Side-chain substitutions in a minibinder against acylphosphatase

The site examined here, on acylphosphatase from Bordetella parapertussis, poses a problem of mixed chemistry. Its strands and loops place aromatic and aliphatic side chains among charged ones, most of them acidic, so a binder has to cover nonpolar surface while accommodating the charges beside it. All structures and outcomes described here are model predictions, and none comes from an experiment.

Target sequence: MSDAHMETVHVIVKGKVQGVGYRHAAVRRAHMLGVTGWVQNLPDGTVEAVVQGTADQVDHMLEWLRRGPPAAQVRELASERSFEEKRYKHFAQL

Starting design, a 93-residue minibinder: SRDERFFRMGKEFYRQFEDLGEAGRLTEENVMDLLHRAVRALRAAGASNAEVVQVFRQFYRAYGRIMRQAPDADPEAVARTAEAMLRLIAEVA

Backbone model:
Amino acid sequence: MSDAHMETVHVIVKGKVQGVGYRHAAVRRAHMLGVTGWVQNLPDGTVEAVVQGTADQVDHMLEWLRRGPPAAQVRELASERSFEEKRYKHFAQL
Amino acid sequence: SRDERFFRMGKEFYRQFEDLGEAGRLTEENVMDLLHRAVRALRAAGASNAEVVQVFRQFYRAYGRIMRQAPDADPEAVARTAEAMLRLIAEVA
């Protein structure tokens, strides 16, 4: 389909976000929204993600990432447009 | 718009960064040469210090991600390059 309006956004999530099912829940939500990319725990306790989709898909995914699953406590989400040109076919837990 | 122009410039330099990564040539020399060329280009186009820093944060994060996945990476060389990148970011800020 048309990729003319695809966005790729890089995300860092801070808070109580590891060991709480965050990445697993993010994969399920991404599949429901049709978002591609990936999510990964970083050694500093944060979660890093790339979110790719239409503007609406990305907006909805970011909205969910700010909340997370019930056990998570998201204190901060930072996002910016990614320079990556890679096209993701799936949303992966890394 | 101004934001779109600087985004496109950052994207072009980022593509060059990815090319170096694919070639296994993300040496300190190549990384810092690329970043210095990007500073000069962005400033010549009128980018503020904050706009340059915003572009460089993406390079720094990408470097870390790529090198964490590189099987032959020398940890000390990676740390030195990352420190040099952070120093340049701080100098620009």

The binder meets the target with helices 1 and 3. Helix 1 lies along the target segment from Arg81 to Glu85, while helix 3 reaches from the target's Phe83 across strands carrying His10, Ile12, Trp38 and Glu48. Each variant is made from the best design so far and compared with it.

The first variant carries R61Y, replacing a helix 3 arginine that rests against target His10 and Ile12. Taken on its own, R61Y is predicted to favor binding strongly. The tyrosine keeps these contacts and extends to target Leu42, while binder Gln58, Arg65 and Arg68 gain packing against target His10, Glu48 and Pro43, respectively. A broad ring probably covers this largely nonpolar patch better than a flexible, charged chain. The substitution is carried forward.

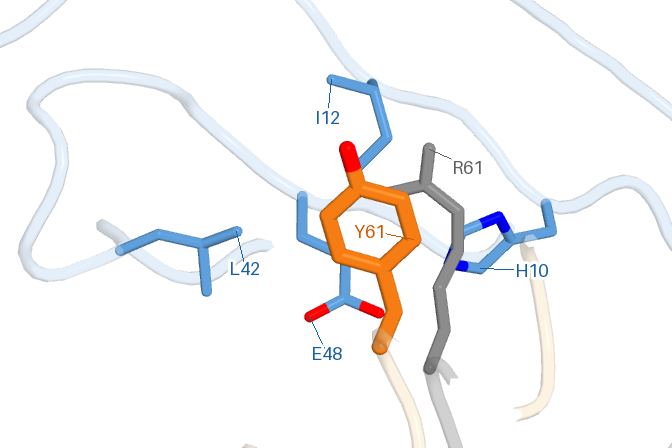
R61Y beside target His10, Ile12, Leu42 and Glu48, with the old side chain in gray, the new one in orange and target residues in blue. These views use one predicted model apiece and draw its polar contacts as dashes; only those that persist from model to model count as bonds in the text.

In F7Y+G10A+Y61R, the binder gives up Phe7, which lies against target Arg81, Ser82 and Phe83; Gly10, which grazes Phe83; and the newly introduced Tyr61. Predicted binding goes down sharply with this combination. Binder Ala10 now meets target Phe83, but Tyr7 loses Ser82, Arg61 retains only Ile12, and helix 1 loses its salt bridges to target Arg81 and Glu85. Reversing the earlier gain at position 61 is a likely cause, although the other substitutions may contribute.

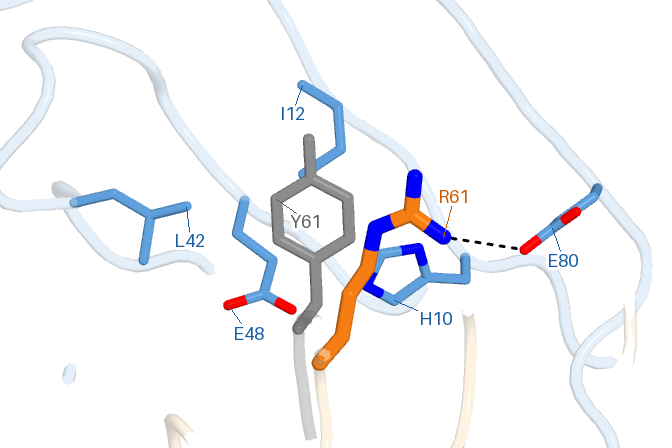
Y61R with target His10, Ile12, Leu42, Glu48 and Glu80.

F7Q+Y14L+R68I replaces binder Phe7 and Tyr14, both in contact with target Phe83, and Arg68, which hydrogen-bonds to target Gln40 and lies against Pro43. After these substitutions, the binder is expected to hold the target far more loosely than the best design so far does. No reliable binding arrangement emerges, so new contacts cannot be described. Removing aromatic cover at one end of the interface and a hydrogen bond at the other may be too much together.

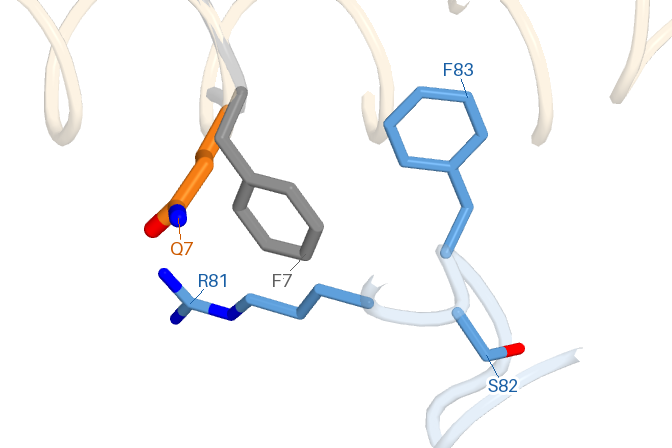
F7Q with target Arg81, Ser82 and Phe83, the variant superimposed on the earlier design's pose.

Y14W+R57K+Y61L alters binder Tyr14, next to target Phe83; Arg57, at the edge of target Glu80; and Tyr61, over target His10, Ile12 and Leu42. With these substitutions present, the modelled hold on the target loosens. Trp14 touches target Phe83 and Glu84, Lys57 has no lasting partner, and Leu61 reaches only Ile12. The reduced coverage suggests that hydrophobicity alone is insufficient at position 61, though leucine is not tested separately.

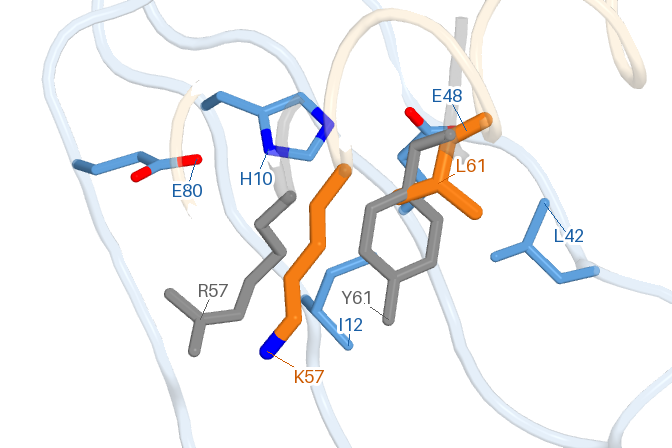
Y61L and R57K with target His10, Ile12, Leu42, Glu48 and Glu80.

F7M+Q58E changes binder Phe7, on target Arg81 to Phe83, and Gln58, which touches target His10, Glu80, Ser82 and Phe83 and hydrogen-bonds to the backbone of Arg81 and Phe83. The computed verdict on the pair is improved binding. Met7 still covers target Arg81 and Phe83. Glu58 keeps the Phe83 backbone bond and adds one to Ser82, despite approaching the like charge of target Glu84. Elsewhere, binder Phe6 joins the packing around Phe83 as Phe59 leaves it, and Asp3 takes over from Glu4 in pairing with target Arg81. A flexible methionine may let helix 1 settle better, but the credit cannot be divided. Both substitutions are carried forward.

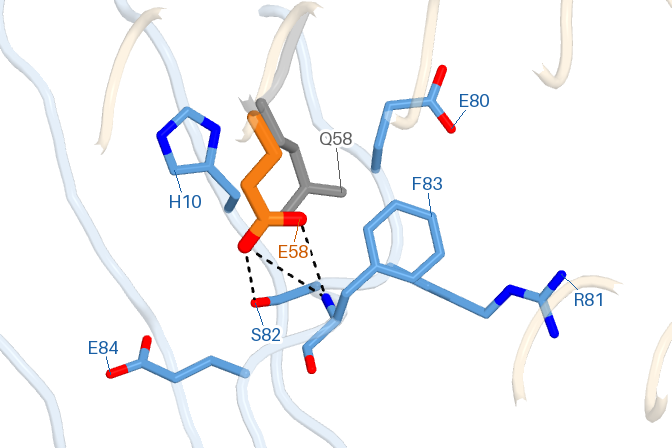
Q58E with target His10 and the segment from Glu80 to Glu84.

R15Q+R65E removes binder Arg15, which forms a salt bridge with target Glu85, and Arg65, which lies on target Trp38 and pairs with Glu48. The main point about this variant is that it greatly weakens the predicted interaction. The binder is no longer placed with any certainty. Glu65 would put a negative charge beside target Glu48, and the resulting repulsion, added to the lost salt bridges, is a plausible explanation.

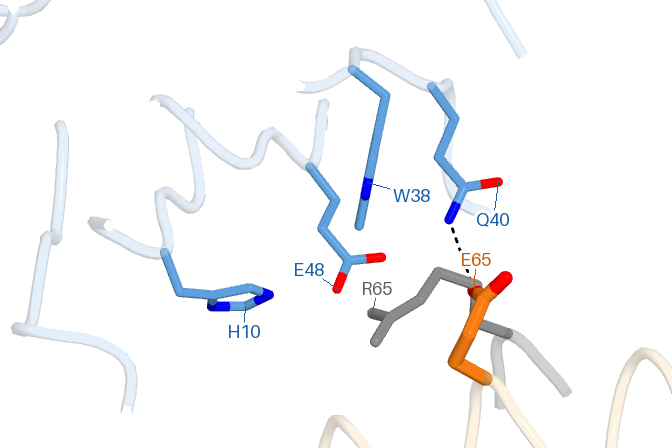
R65E with target His10, Trp38, Gln40 and Glu48.

Q54N shortens a binder glutamine that touches target Glu80 and Phe83 and hydrogen-bonds to the Arg81 backbone. Taken alone, it appears binding-neutral in the model. Asn54 contacts only target Glu80, with which it forms a hydrogen bond. One polar interaction seems to compensate for another, and the best design so far keeps Gln54.

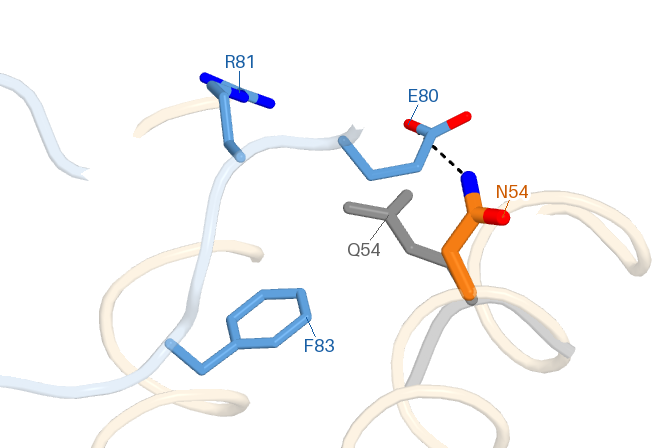
Q54N with target Glu80, Arg81 and Phe83.

K11A+Y14K+V55G replaces binder Lys11, Tyr14 and Val55, all of which border target Phe83; Lys11 also touches target Glu85, and Tyr14 touches Glu84. Computed binding falls steeply for this set, and no dependable pose is found. The substitutions probably strip away much of the enclosure around the target's phenyl ring, and glycine may also destabilize helix 3.

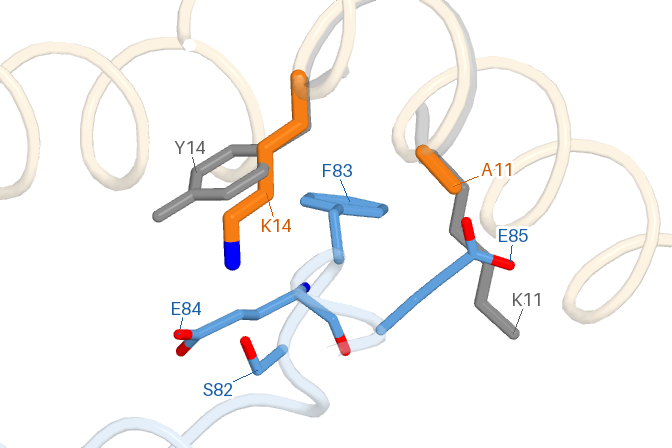
K11A and Y14K with target Ser82 to Glu85, the variant superimposed on the earlier design's pose.

Y61N exchanges the binder tyrosine, which now spans target His10, Ile12, Leu42 and Glu48, for a small amide. After Y61N, the binder is predicted to hold the target much more loosely than the best design so far does. Asn61 touches only target His10. This single substitution isolates position 61 and suggests that a short, polar side chain cannot cover the nonpolar surface of target Ile12 and Leu42.

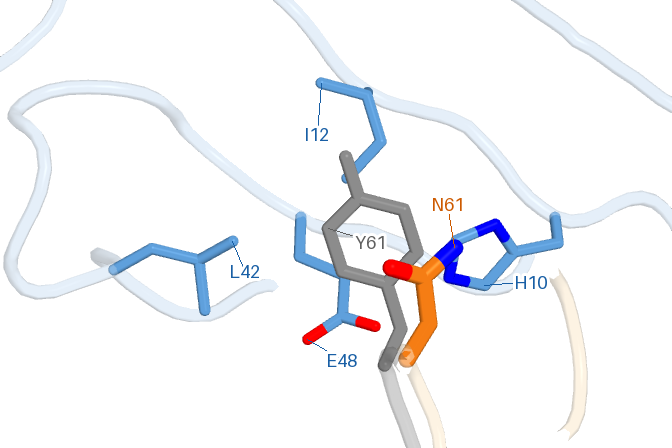
Y61N with target His10, Ile12, Leu42 and Glu48.

Q54N+E58Q+F59L changes binder Gln54, on target Glu80, Arg81 and Phe83; Glu58, bonded to target Ser82 and the Phe83 backbone; and Phe59, which no longer has a consistent target contact. Provided these substitutions are present, the hold on the target is expected to tighten. Asn54 lies against target Glu80 and Phe83, while Leu59 makes no lasting contact. The restored Gln58 regains target His10 and bonds to the backbone of both Arg81 and Phe83. An amide can donate as well as accept hydrogen bonds and avoids repulsion from target Glu84, which may explain the gain. Q54N alone was neutral in the prediction, but an indirect effect of Leu59 remains possible. All three substitutions are carried forward.

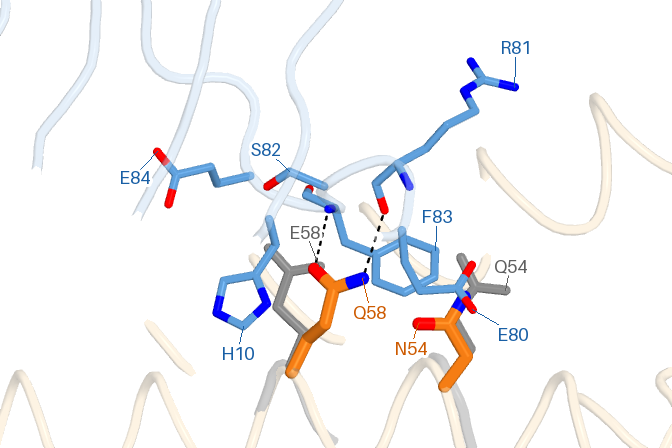
E58Q and Q54N with target His10 and the segment from Glu80 to Glu84.

K11A+N54K+R65E replaces binder Lys11, on target Phe83 and Glu85; Asn54, on target Glu80 and Phe83; and Arg65, on target Trp38 and Glu48. The modelled verdict is greatly reduced binding, with no trustworthy placement of the binder. K11A and R65E each appeared in an earlier variant with this result. Lost packing on target Phe83 and repulsion from Glu48 are both credible causes, and neither is isolated.

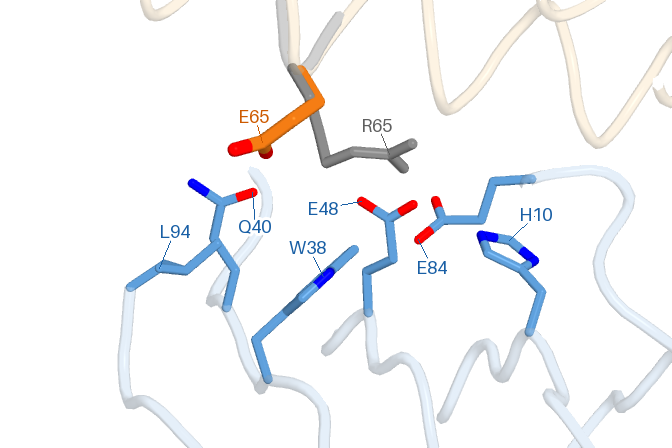
R65E with target His10, Trp38, Gln40, Glu48, Glu84 and Leu94, the variant superimposed on the earlier design's pose.

R65M+R68N substitutes neutral residues for binder Arg65, paired with target Glu48, and Arg68, which meets target Gln40 and Pro43. What matters about this pair is that it weakens the computed interaction. Met65 keeps target Trp38 and reaches Leu94 but cannot form the salt bridge, and Asn68 finds no stable partner. Methionine appears to reproduce the nonpolar part of the arginine's role, which may be why the loss is milder than in the variants containing Glu65.

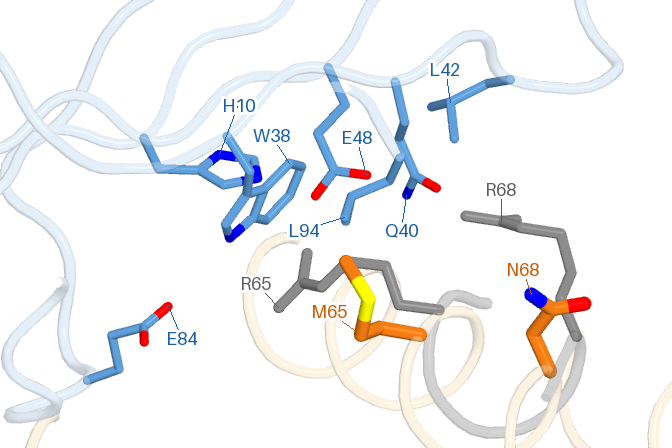
R65M and R68N with target His10, Trp38, Gln40, Leu42, Glu48, Glu84 and Leu94.

Y14L+R68K replaces binder Tyr14, against target Phe83 and Glu84, and Arg68, against target Gln40 and Pro43. Taken together, these substitutions are predicted to disfavor binding. Leu14 keeps the tyrosine's partners, and Lys68 keeps the Gln40 hydrogen bond but loses Pro43. Binder Phe6 and Asn54 also slip away from target Phe83, although Glu4 regains its salt bridge to target Arg81. Thinner packing at both ends of the interface is a reasonable interpretation.

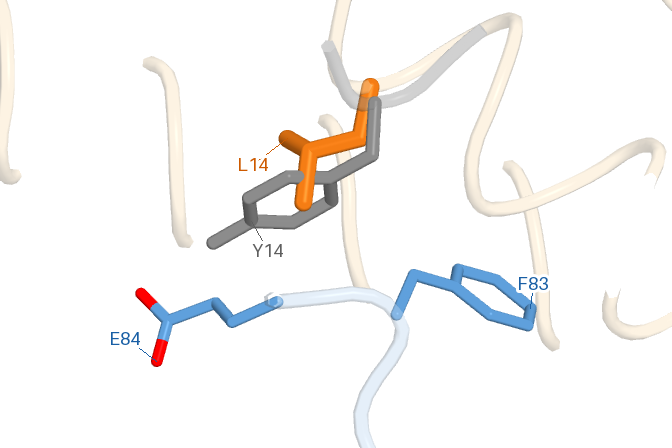
Y14L with target Phe83 and Glu84.

K11L+Y14A changes binder Lys11 and Tyr14, which flank target Phe83 and touch Glu85 and Glu84, respectively. Predicted binding goes down by a large margin. Leu11 preserves the lysine's packing, whereas Ala14 only brushes target Phe83. The missing bulk at position 14 is the more visible defect, but losing a positive charge beside this acidic loop could matter as well.

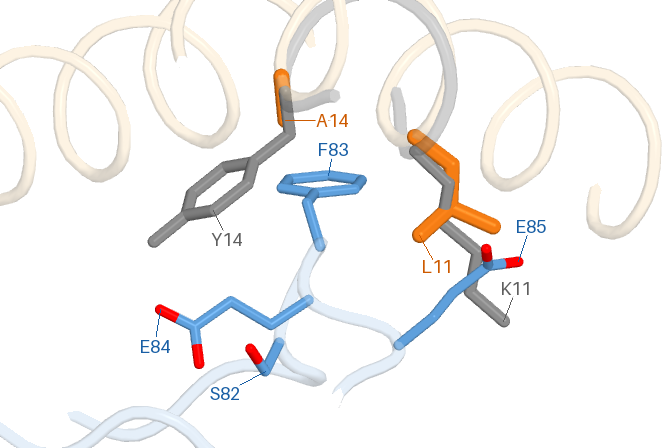
K11L and Y14A with target Ser82, Phe83, Glu84 and Glu85.

G10D+K11H+E18D alters binder Gly10, at the edge of target Phe83; Lys11, on target Phe83 and Glu85; and Glu18, close to the like charge of target Glu84. After these substitutions, the modelled hold is far looser than that of the best design so far, and the position of the binder is uncertain. Asp10 may force a carboxylate against the target's phenyl ring, while histidine offers less reach and charge than lysine.

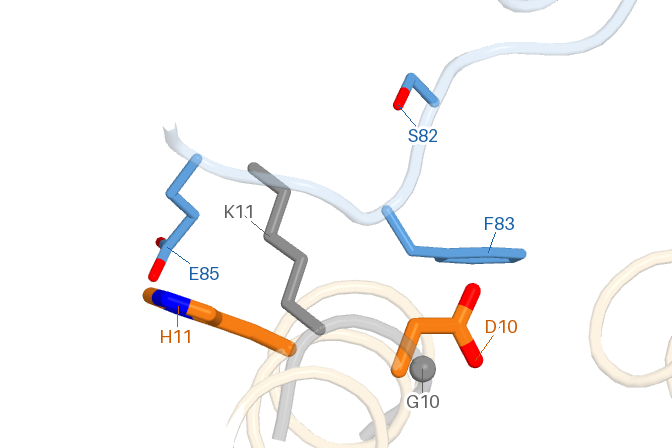
K11H and G10D with target Ser82, Phe83 and Glu85, the variant superimposed on the earlier design's pose.

M7E+K11E+Q58L replaces binder Met7, on target Arg81 and Phe83; Lys11, on target Phe83 and Glu85; and Gln58, which hydrogen-bonds to the target backbone. With this set in place, the hold on the target is expected to loosen greatly. The model gives no convincing complex. Leucine cannot supply the side-chain hydrogen bonds, and the added carboxylates would face an aromatic ring and an acidic loop, so any of the substitutions could contribute.

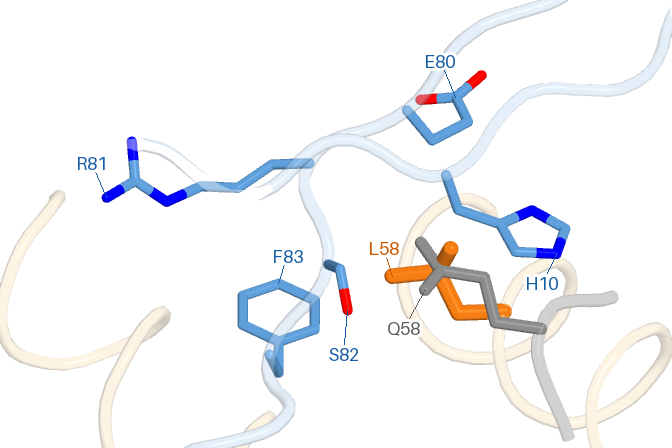
Q58L with target His10, Glu80, Arg81, Ser82 and Phe83.

Y61F+R65A removes the hydroxyl from binder Tyr61, over target His10, Ile12, Leu42 and Glu48, and truncates Arg65, on target Trp38 and Glu48. The predicted verdict is sharply reduced binding. Phe61 retains all of the tyrosine's partners, while Ala65 has no sustained contact. Binder Arg68 takes up a salt bridge with target Glu48 but leaves Pro43. The contacts point to the loss of Arg65 as the main cause, although a role for the hydroxyl is not excluded.

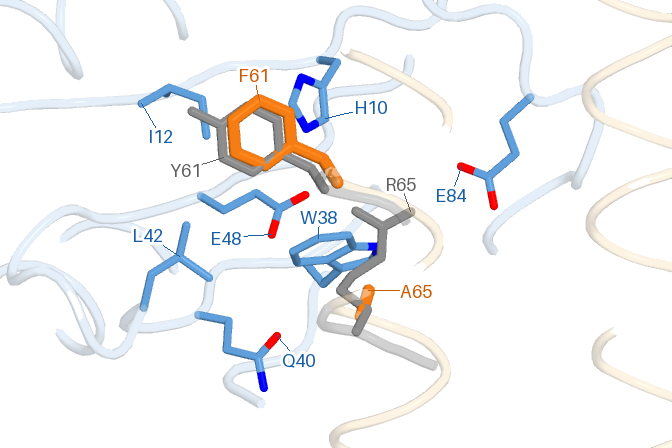
Y61F and R65A with target His10, Ile12, Trp38, Gln40, Leu42, Glu48 and Glu84.

M7H+E18L changes binder Met7, on target Arg81 and Phe83, and Glu18, near target Glu84. The point to note is that this pair leaves the computed interaction essentially unchanged. His7 keeps the methionine's partners and hydrogen-bonds to target Arg81, while Leu18 has no persistent contact. Binder Glu4 and Lys11 gain salt bridges to target Arg81 and Glu85, respectively, but Phe6 loses target Phe83. The gains and losses may cancel, and the variant is not carried forward.

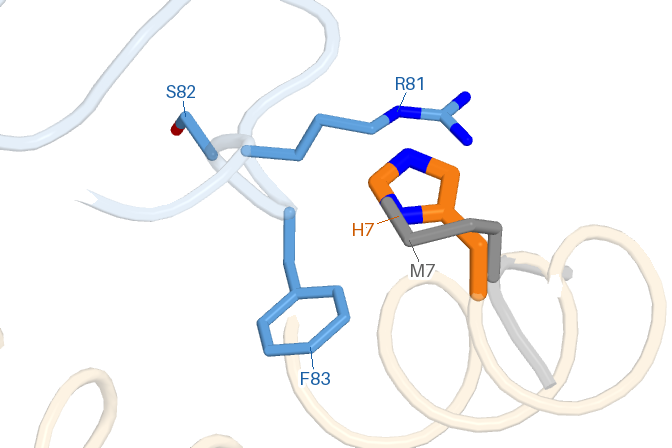
M7H with target Arg81, Ser82 and Phe83.

R57Q+Y61M replaces binder Arg57, which skims target Ile12 and Ala78, and Tyr61, which spans target His10, Ile12, Leu42 and Glu48. Taken as a pair, the substitutions appear to disfavor binding in the model. Gln57 makes no regular contact, and Met61 keeps only target Glu48. Binder Asp3 regains its salt bridge to target Arg81, but this apparently does not offset the uncovered nonpolar patch.

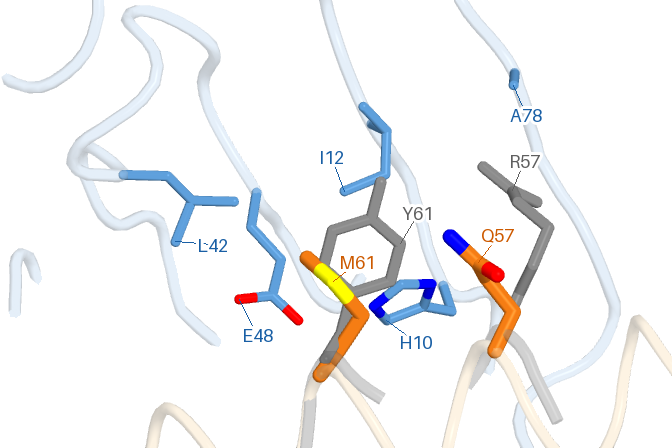
Y61M and R57Q with target His10, Ile12, Leu42, Glu48 and Ala78.

The best design overall is the one produced by Q54N+E58Q+F59L. It differs from the start by F7M+Q54N+F59L+R61Y, with position 58 back at glutamine. It is predicted to bind far better than the starting design, and its interface is modelled with confidence.

Final design: SRDERFMRMGKEFYRQFEDLGEAGRLTEENVMDLLHRAVRALRAAGASNAEVVNVFRQLYYAYGRIMRQAPDADPEAVARTAEAMLRLIAEVA

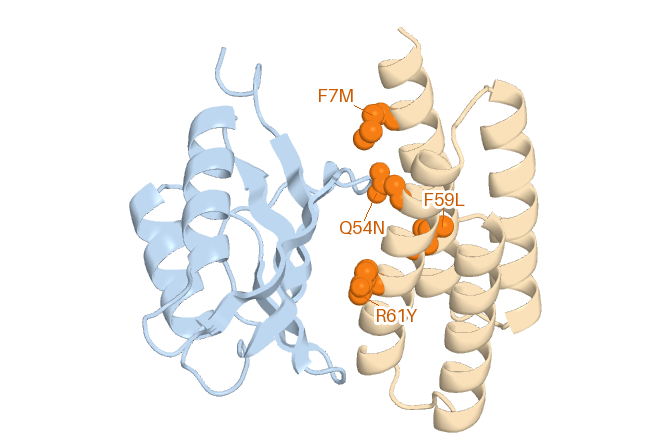
The final complex, with the target in pale blue, the binder in pale orange and the side chains that differ from the start as orange spheres.

The predictions favor a binder that covers the target's nonpolar groups broadly and matches the polar groups beside them. The clearest preference is at binder position 61, where tyrosine spans target His10, Ile12, Leu42 and Glu48. Phenylalanine reproduces those contacts, though only in a variant predicted to bind far worse, while arginine, leucine, methionine and asparagine cover less. At the same end of helix 3, the predictions favor Arg65, which combines packing on target Trp38 with a salt bridge to Glu48, and Arg68, which reaches target Gln40 and Pro43.

The other center of the interface is target Phe83, enclosed by binder Phe6, Met7, Lys11, Tyr14, Asn54, Val55 and Gln58. Here the predictions favor bulk at position 14, a long, positively charged side chain at 11, and a hydrogen-bonding side chain at 58, with glutamine in the best design. Positions 7 and 54 appear more tolerant, accepting methionine or histidine and glutamine or asparagine, respectively. The features to avoid are truncation of the side chains around target Phe83, a small polar residue at 61, and loss of the arginine at 65. Acidic residues at binder positions 7, 10, 11 and 65 also accompany large predicted losses, although each is seen only in combination with other substitutions.